# Fitting a minibinder to the surface of Dps

The target was a viral Dps, a DNA-binding ferritin-like protein: MIEELISRVFYARNVAHFEHWRAKGDGSFAKHMSLGDFYDDVIDAIDKLVEAYQGAFELVGNIPAPKVAERDVLKLLEADAGWIEEHHEDICKGNRAVGNLVDSVTDTYLTAIYKLRNLK

The starting design was an 84-residue minibinder: HFTSQMLRQFNMLNALVIMVALGRDPEELRRRARARVAQFARRFPQLADQAEAFRRLVDEFETDASEDGFTAEEFDAFAREYDQ

Predicted complex (target, then binder):
Amino acid sequence: MIEELISRVFYARNVAHFEHWRAKGDGSFAKHMSLGDFYDDVIDAIDKLVEAYQGAFELVGNIPAPKVAERDVLKLLEADAGWIEEHHEDICKGNRAVGNLVDSVTDTYLTAIYKLRNLK
Amino acid sequence: HFTSQMLRQFNMLNALVIMVALGRDPEELRRRARARVAQFARRFPQLADQAEAFRRLVDEFETDASEDGFTAEEFDAFAREYDQ
């Protein structure tokens, strides 16, 4: 499960990074800033989770290559947030510290979803 | 185990596969991506299985060329953020 989480986070981070970067002269200030915050924050959250996971359980195995499907960043973040919540127990395996760090990853998604929906 | 540097380099490969899949000229991007995967595999031999998975994706991925797709210039600019 952790390997699939890492793969999903990387894909979402890269889509957010591409949308932020590729928005040549994008007039949407709020979107530009929200995407910038997300792809920086989520990489820090996943780094902390991976370190704690490896301390609590085992080393992370092979990370799956990306499934290139959804490019709409808001829809992607919504789908991933739901996936993370669905698999929360499978990832944290009853460890509360690991569970808290999974929740920190989810928080970066929910914060970005709020901003993308509501700030202009 | 995975360090932050290994994770970031692995994320770079993830991004390059996405750019090939969504490229304006996928065959040109595929050539560039092959070189980067080979470079990663030499740098991190402990990740050889994962490098092989990316190599297969780069070689075998079905692509839809798009006028709005990523350019070779964009590919190189992105990859330069990870040159160390």
């Amino acid at each position: 499960m952790i390997e699939e989480l890492i793969s999903r986070v990387f894909y979402a981070r890269n889509v957010a990074h591409f949308e932020h970067w590729r928005a040549k002269g994008d007039g949407s200030f709020a979107k530009h800033m929200s995407l910038g915050d997300f792809y920086d924050d989520v990489i820090d959250a996943i780094d902390k989770l991976v370190e704690a996971y490896q301390g609590a359980f085992e080393l992370v195995g092979n990370i799956p290559a990306p499934k290139v499907a959804e490019r709409d960043v808001l829809k992607l973040l919504e789908a991933d947030a739901g996936w993370i919540e669905e698999h929360h127990e499978d990832i944290c395996k009853g460890n509360r510290a690991v569970g808290n760090l999974v929740d920190s990853v989810t928080d970066t998604y929910l914060t970005a979803i709020y901003k993308l929906r509501n700030l202009k | 185990h995975f360090t932050s540097q290994m994770l970031r380099q692995f994320n770079m490969l993830n991004a390059l596969v996405i750019m090939v899949a969504l490229g304006r000229d996928p065959e040109e991007l595929r050539r560039r991506a092959r070189a980067r995967v080979a470079q990663f595999a030499r740098r991190f031999p402990q990740l050889a299985d994962q490098a092989e998975a990316f190599r297969r994706l780069v070689d075998e991925f079905e692509t839809d060329a798009s006028e709005d797709g990523f350019t070779a210039e964009e590919f190189d600019a992105f990859a330069r953020e990870y040159d160390q």

The site centered on a target helix bearing Phe10, Asn14, Phe18 and Arg22, flanked by helical residues such as Asp47 and Val50 and a loop running from Leu59 to Arg71. The binder laid its first helix across this surface, with its third helix beside the loop and its fourth near target Trp21.

All structures and outcomes here were computed, not measured in a lab. Each variant was compared with its parent, the best design up to that point.

## The first helix and its surroundings

F10I was predicted to improve binding. Isoleucine touched the same target residues as the original ring, Phe10 and Ile63, so the smaller hydrophobic side chain may simply have fitted between them better. This variant became the parent.

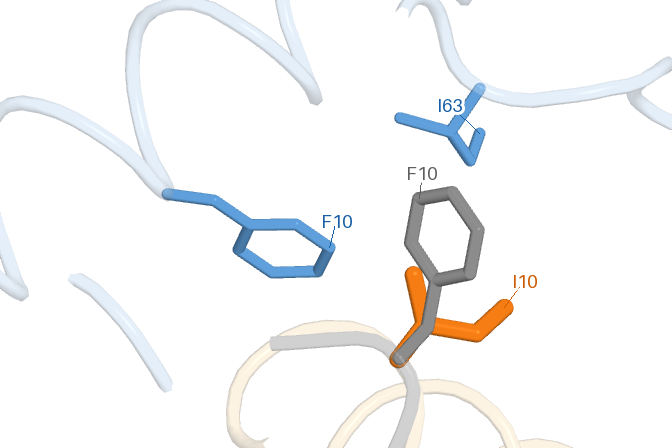
F10I beside target Phe10 and Ile63, with the old side chain gray, the new one orange and target residues blue. In every panel, a dashed line is a polar contact in that particular model; the text counts only contacts that most of the models share.

L7I with Q50S was expected to hurt binding. Binder Leu7 had reached target Phe10 and Val50, whereas isoleucine, which branches closer to the backbone, reached only Phe10. Binder Ser50 kept a hydrogen bond to the target's Ile63 backbone and added one to Asn62. The shorter reach at position 7 was a plausible cause, though neither mutation was tested alone.

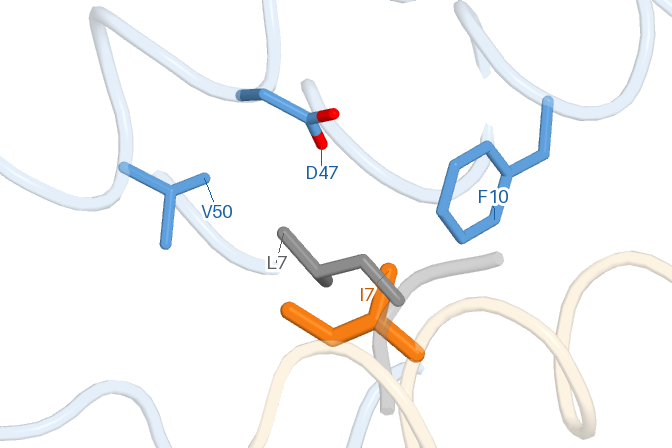
L7I with target Phe10, Asp47 and Val50.

For A15I, the predicted effect was strongly negative. Binder Ala15 had rested against target Asn14 and Phe18, and with isoleucine the complex could not be modelled reliably. A rigid, branched side chain probably lacked room there.

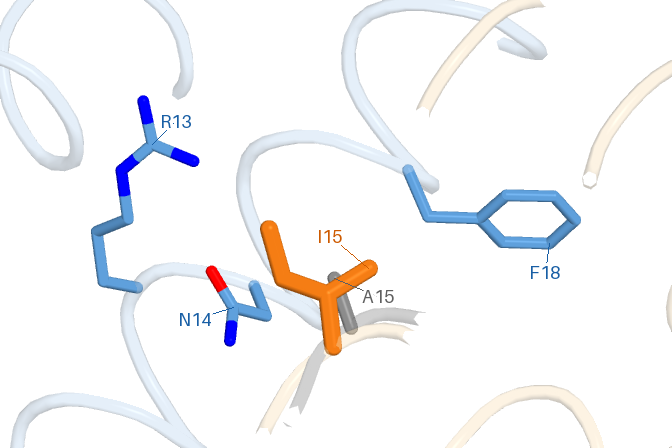
A15I near target Arg13, Asn14 and Phe18.

N11H with E81K was predicted to impair binding. Binder His11 preserved hydrogen bonding to target Asn14 and added a bond to Arg13. However, binder Lys81 lost the glutamate's hydrogen bond to target His17, and binder Tyr82 lost its own to target Arg13. Either mutation could have been responsible.

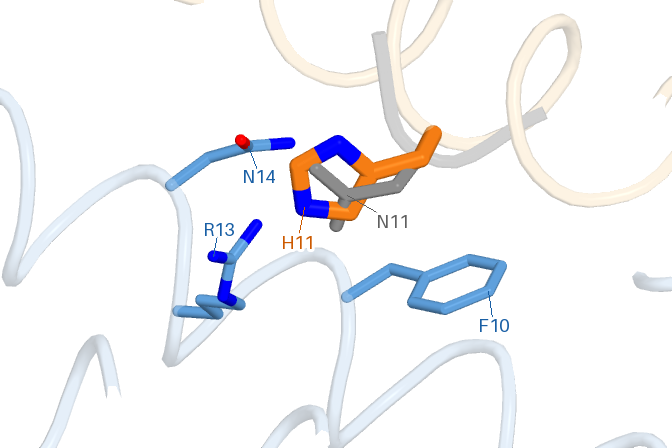
N11H among target Phe10, Arg13 and Asn14.

L7N with D49A was expected to hurt binding badly, and no dependable arrangement of the two proteins emerged. Binder Asp49 had only grazed target Asn62, so the likelier problem was putting polar asparagine where leucine had covered the hydrophobic target residues Phe10 and Val50.

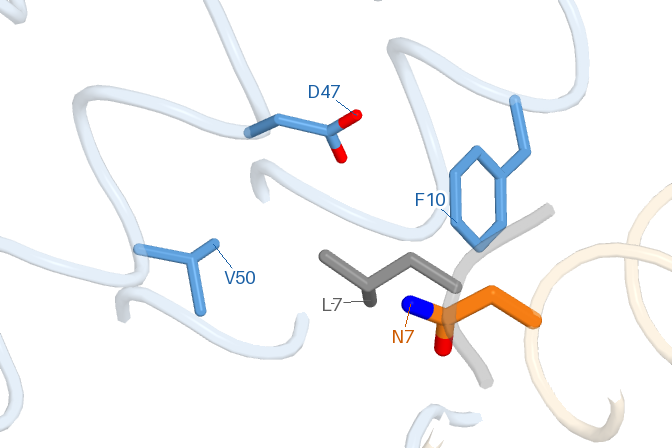
L7N beside target Phe10, Asp47 and Val50.

I10W with Q50H had a negative predicted effect. Tryptophan added target Ser7 to the existing Phe10 and Ile63 contacts, while histidine leaned on target Asn62 and gave up the hydrogen bond to Ile63's backbone. Excess bulk at binder position 10 would agree with F10I, but the missing bond may also have mattered.

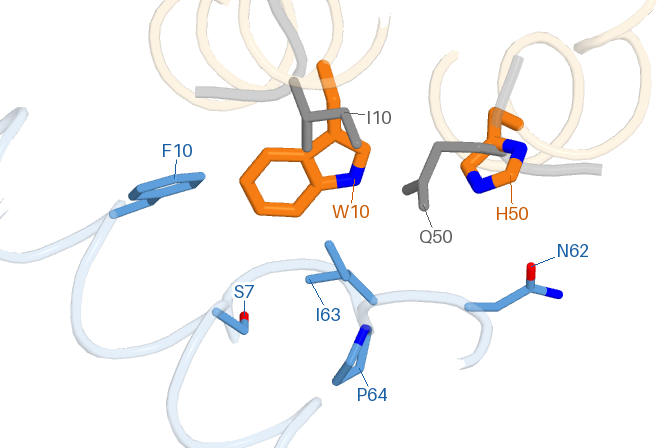
I10W and Q50H with target Ser7, Phe10, Asn62 and Ile63.

## The flanks of the site

I18Y with L22F was predicted to impair binding. Binder Tyr18 kept target Tyr11 and Phe18, traded Val68 for Val15, and hydrogen-bonded to Arg71. Binder Phe22 retained leucine's target partners, Val68 and Arg71. The larger rings may have nudged the helix, since binder Val17 lost touch with target Pro66.

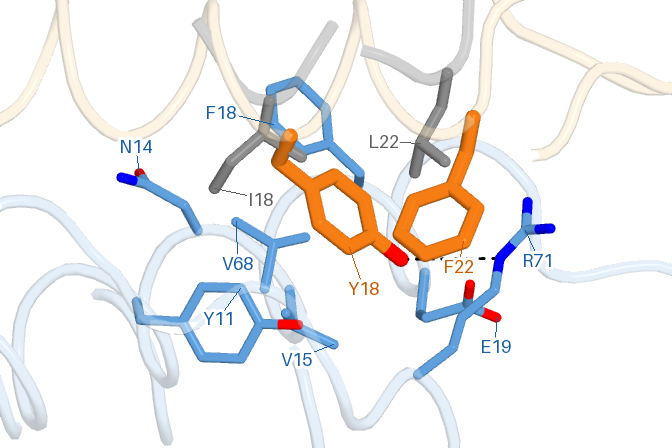
I18Y and L22F near target Tyr11, Val15, Phe18, Val68 and Arg71.

S4R left predicted binding about the same and was not kept. A salt bridge to target Asp47 replaced serine's hydrogen bond. The attraction may have been offset by the cost of immobilizing a long, well-hydrated side chain.

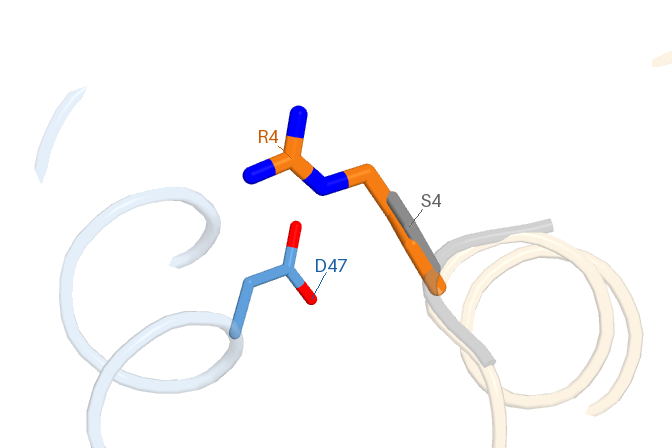
S4R beside target Asp47.

L7E with Y82Q was expected to hurt binding. Binder Glu7 lost target Val50 and brought a negative charge close to Asp47, while binder Gln82 dropped tyrosine's hydrogen bond to target Arg13. Both repulsion and lost contacts could have contributed.

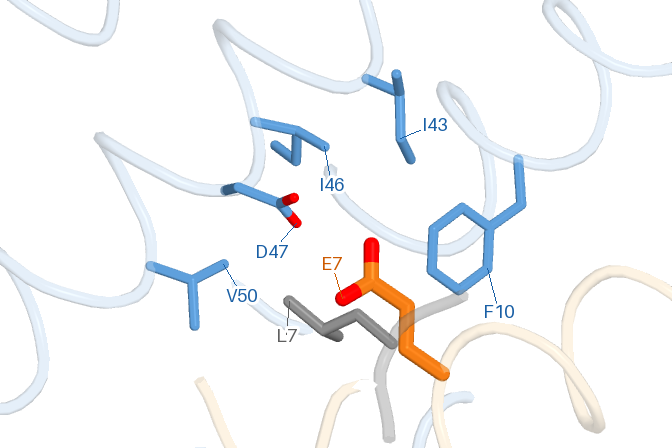
L7E among target Phe10, Ile43, Asp47 and Val50.

The predicted effect of A53E was roughly neutral, so the parent stayed. Alanine had no consistent partner, whereas glutamate touched target Ala65 and hydrogen-bonded to its backbone. That bond perhaps only replaced one with water.

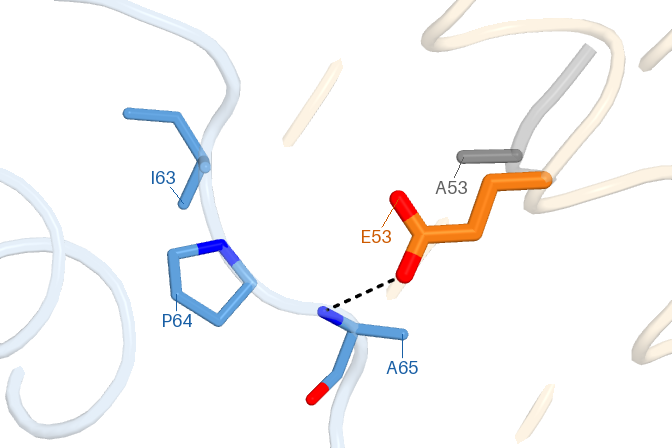
A53E alongside target Ile63, Pro64 and Ala65.

## Around target Asn14

N11E with A15Y was predicted to impair binding. Binder Glu11 formed a salt bridge with target Arg13 but surrendered the hydrogen bonds to Asn14. Binder Tyr15 kept alanine's contacts and reached out to bond with target His17. The new interactions apparently did not repay the lost bonds or the added bulk.

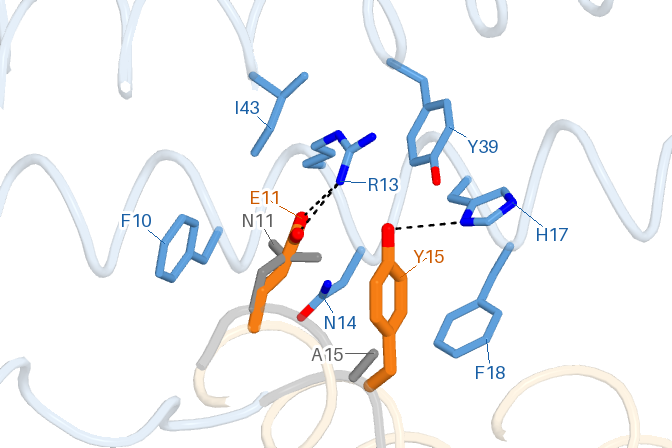
N11E and A15Y with target Arg13, Asn14, His17 and Phe18.

A15G was expected to help binding. Where alanine had pressed against target Asn14 and Phe18, glycine only brushed them. Glycine usually destabilizes helices, but removing the methyl group may have eased a tight approach, consistent with the setbacks involving isoleucine and tyrosine. The new parent carried F10I and A15G.

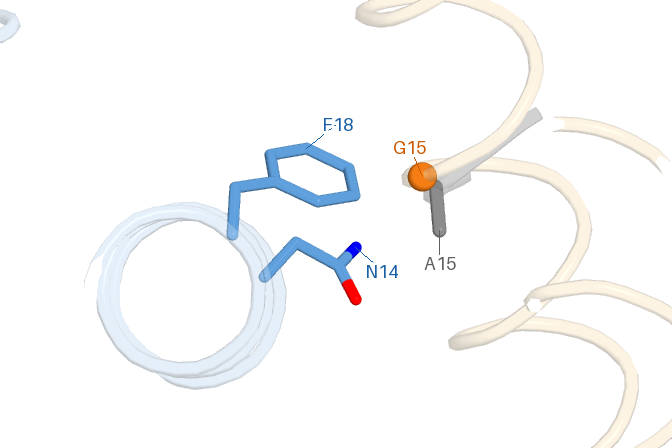
A15G opposite target Asn14 and Phe18.

## The target loop and neighboring helix

F2L with L57A was predicted to improve binding greatly. Binder Leu2 held on to target Val60 and Ile63, let go of Gly61, and gained a backbone hydrogen bond with Gln54. Binder Leu57 had touched target Pro66, while alanine merely skimmed Ala65. Elsewhere, binder Asn14 gained a hydrogen bond to target Asn14, and binder Arg8 lost a salt bridge to target Asp44. Smaller side chains may have let the binder settle differently, though their contributions could not be separated. Both were carried forward.

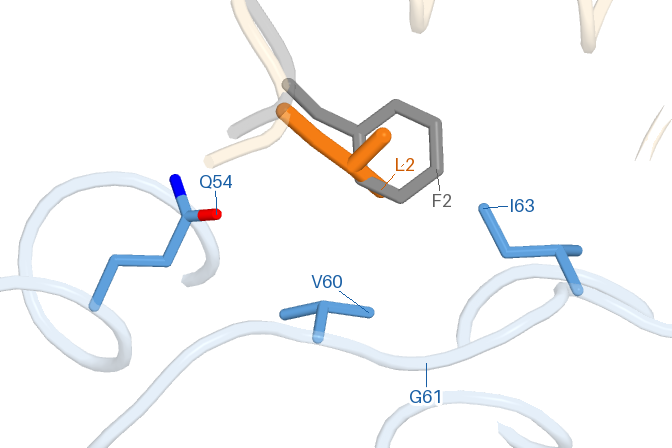
F2L beside target Gln54, Val60, Gly61 and Ile63.

N11F had a strongly negative predicted effect. The ring contacted target Phe10, Arg13 and Asn14, and the backbone hydrogen bond to Asn14 survived, but the side-chain bond did not. Binder Ala21 and Leu22 also lost target Val68. Together with the histidine and glutamate variants, this suggested that the position suited a compact, neutral polar group.

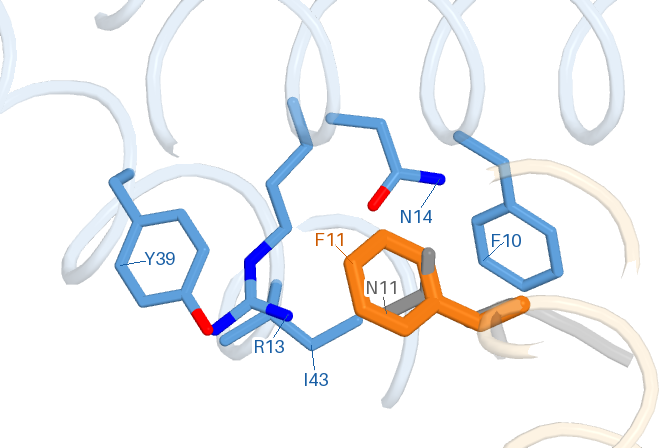
N11F among target Phe10, Arg13, Asn14 and Tyr39.

L7H with F61W was expected to hurt binding. Binder Trp61 extended its contacts beyond target Val68 to Tyr11, Pro66 and Lys67. But binder His7 made only glancing contact with target Phe10 and Val50, and binder Leu2 lost its hold on the target. Replacing Leu7 again seemed the likelier cause.

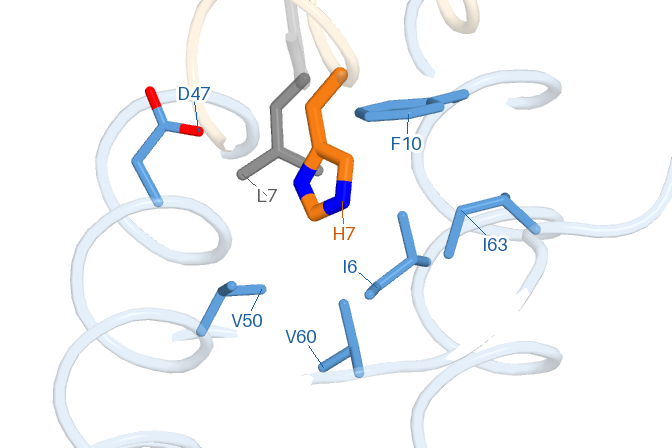
L7H near target Ile6, Phe10, Val50, Val60 and Ile63.

N14F made little difference to predicted binding and was not adopted. Phenylalanine kept target Phe10 and Pro66 and added Ser7, Tyr11, Ile63 and Ala65. The hydrogen bond to target Asn14 disappeared, as did the contacts of binder Ala21 and Leu22 with target Val68, so gains and losses may have cancelled.

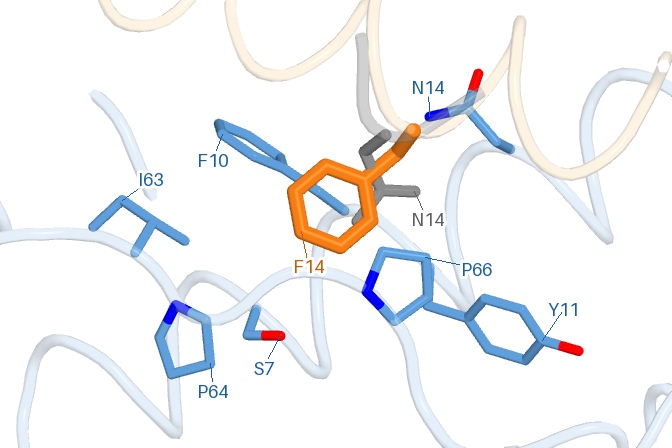
N14F with target Ser7, Phe10, Tyr11, Asn14, Ile63 and Pro66.

## The whole interface

The best design combined F2L, F10I, A15G and L57A. Its interface was modelled with confidence, and it was predicted to bind far better than the start.

Its sequence was: HLTSQMLRQINMLNGLVIMVALGRDPEELRRRARARVAQFARRFPQLADQAEAFRRAVDEFETDASEDGFTAEEFDAFAREYDQ

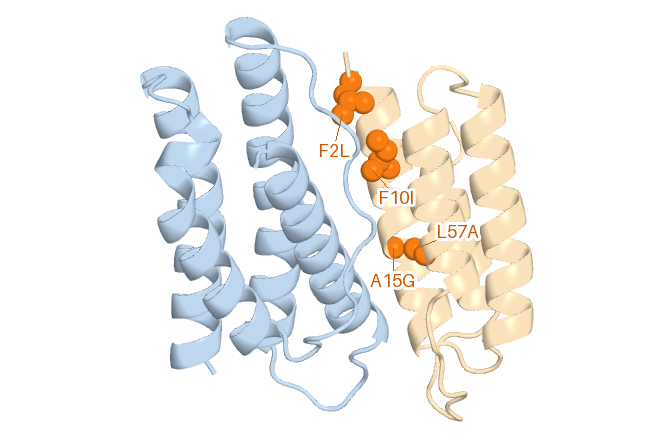
The final complex, with the target pale blue, the binder pale orange and side chains that differ from the start as orange spheres.

The predictions favored moderately sized hydrophobic side chains, binder Leu2, Leu7 and Ile10, over the target patch formed by Phe10, Val50, Val60 and Ile63. Opposite target Asn14, they favored a hydrogen-bonding asparagine at binder position 11 and glycine at 15. The case for binder Leu2, Leu7 and Ala57 rested on paired mutations.

Around this center, binder Ile18, Met19, Phe70 and Phe78 covered target Phe18, binder Gln50 bonded to the target loop's backbone, and binder Glu74 paired with target Arg22. None of these was tested alone.

The models argued against polar or charged residues at binder position 7 and bulk at 10, 11 or 15, while new interactions from positions 4, 14 and 53 brought no clear benefit. What they favored for this target was a closely fitting helix that kept its central hydrogen bonds intact.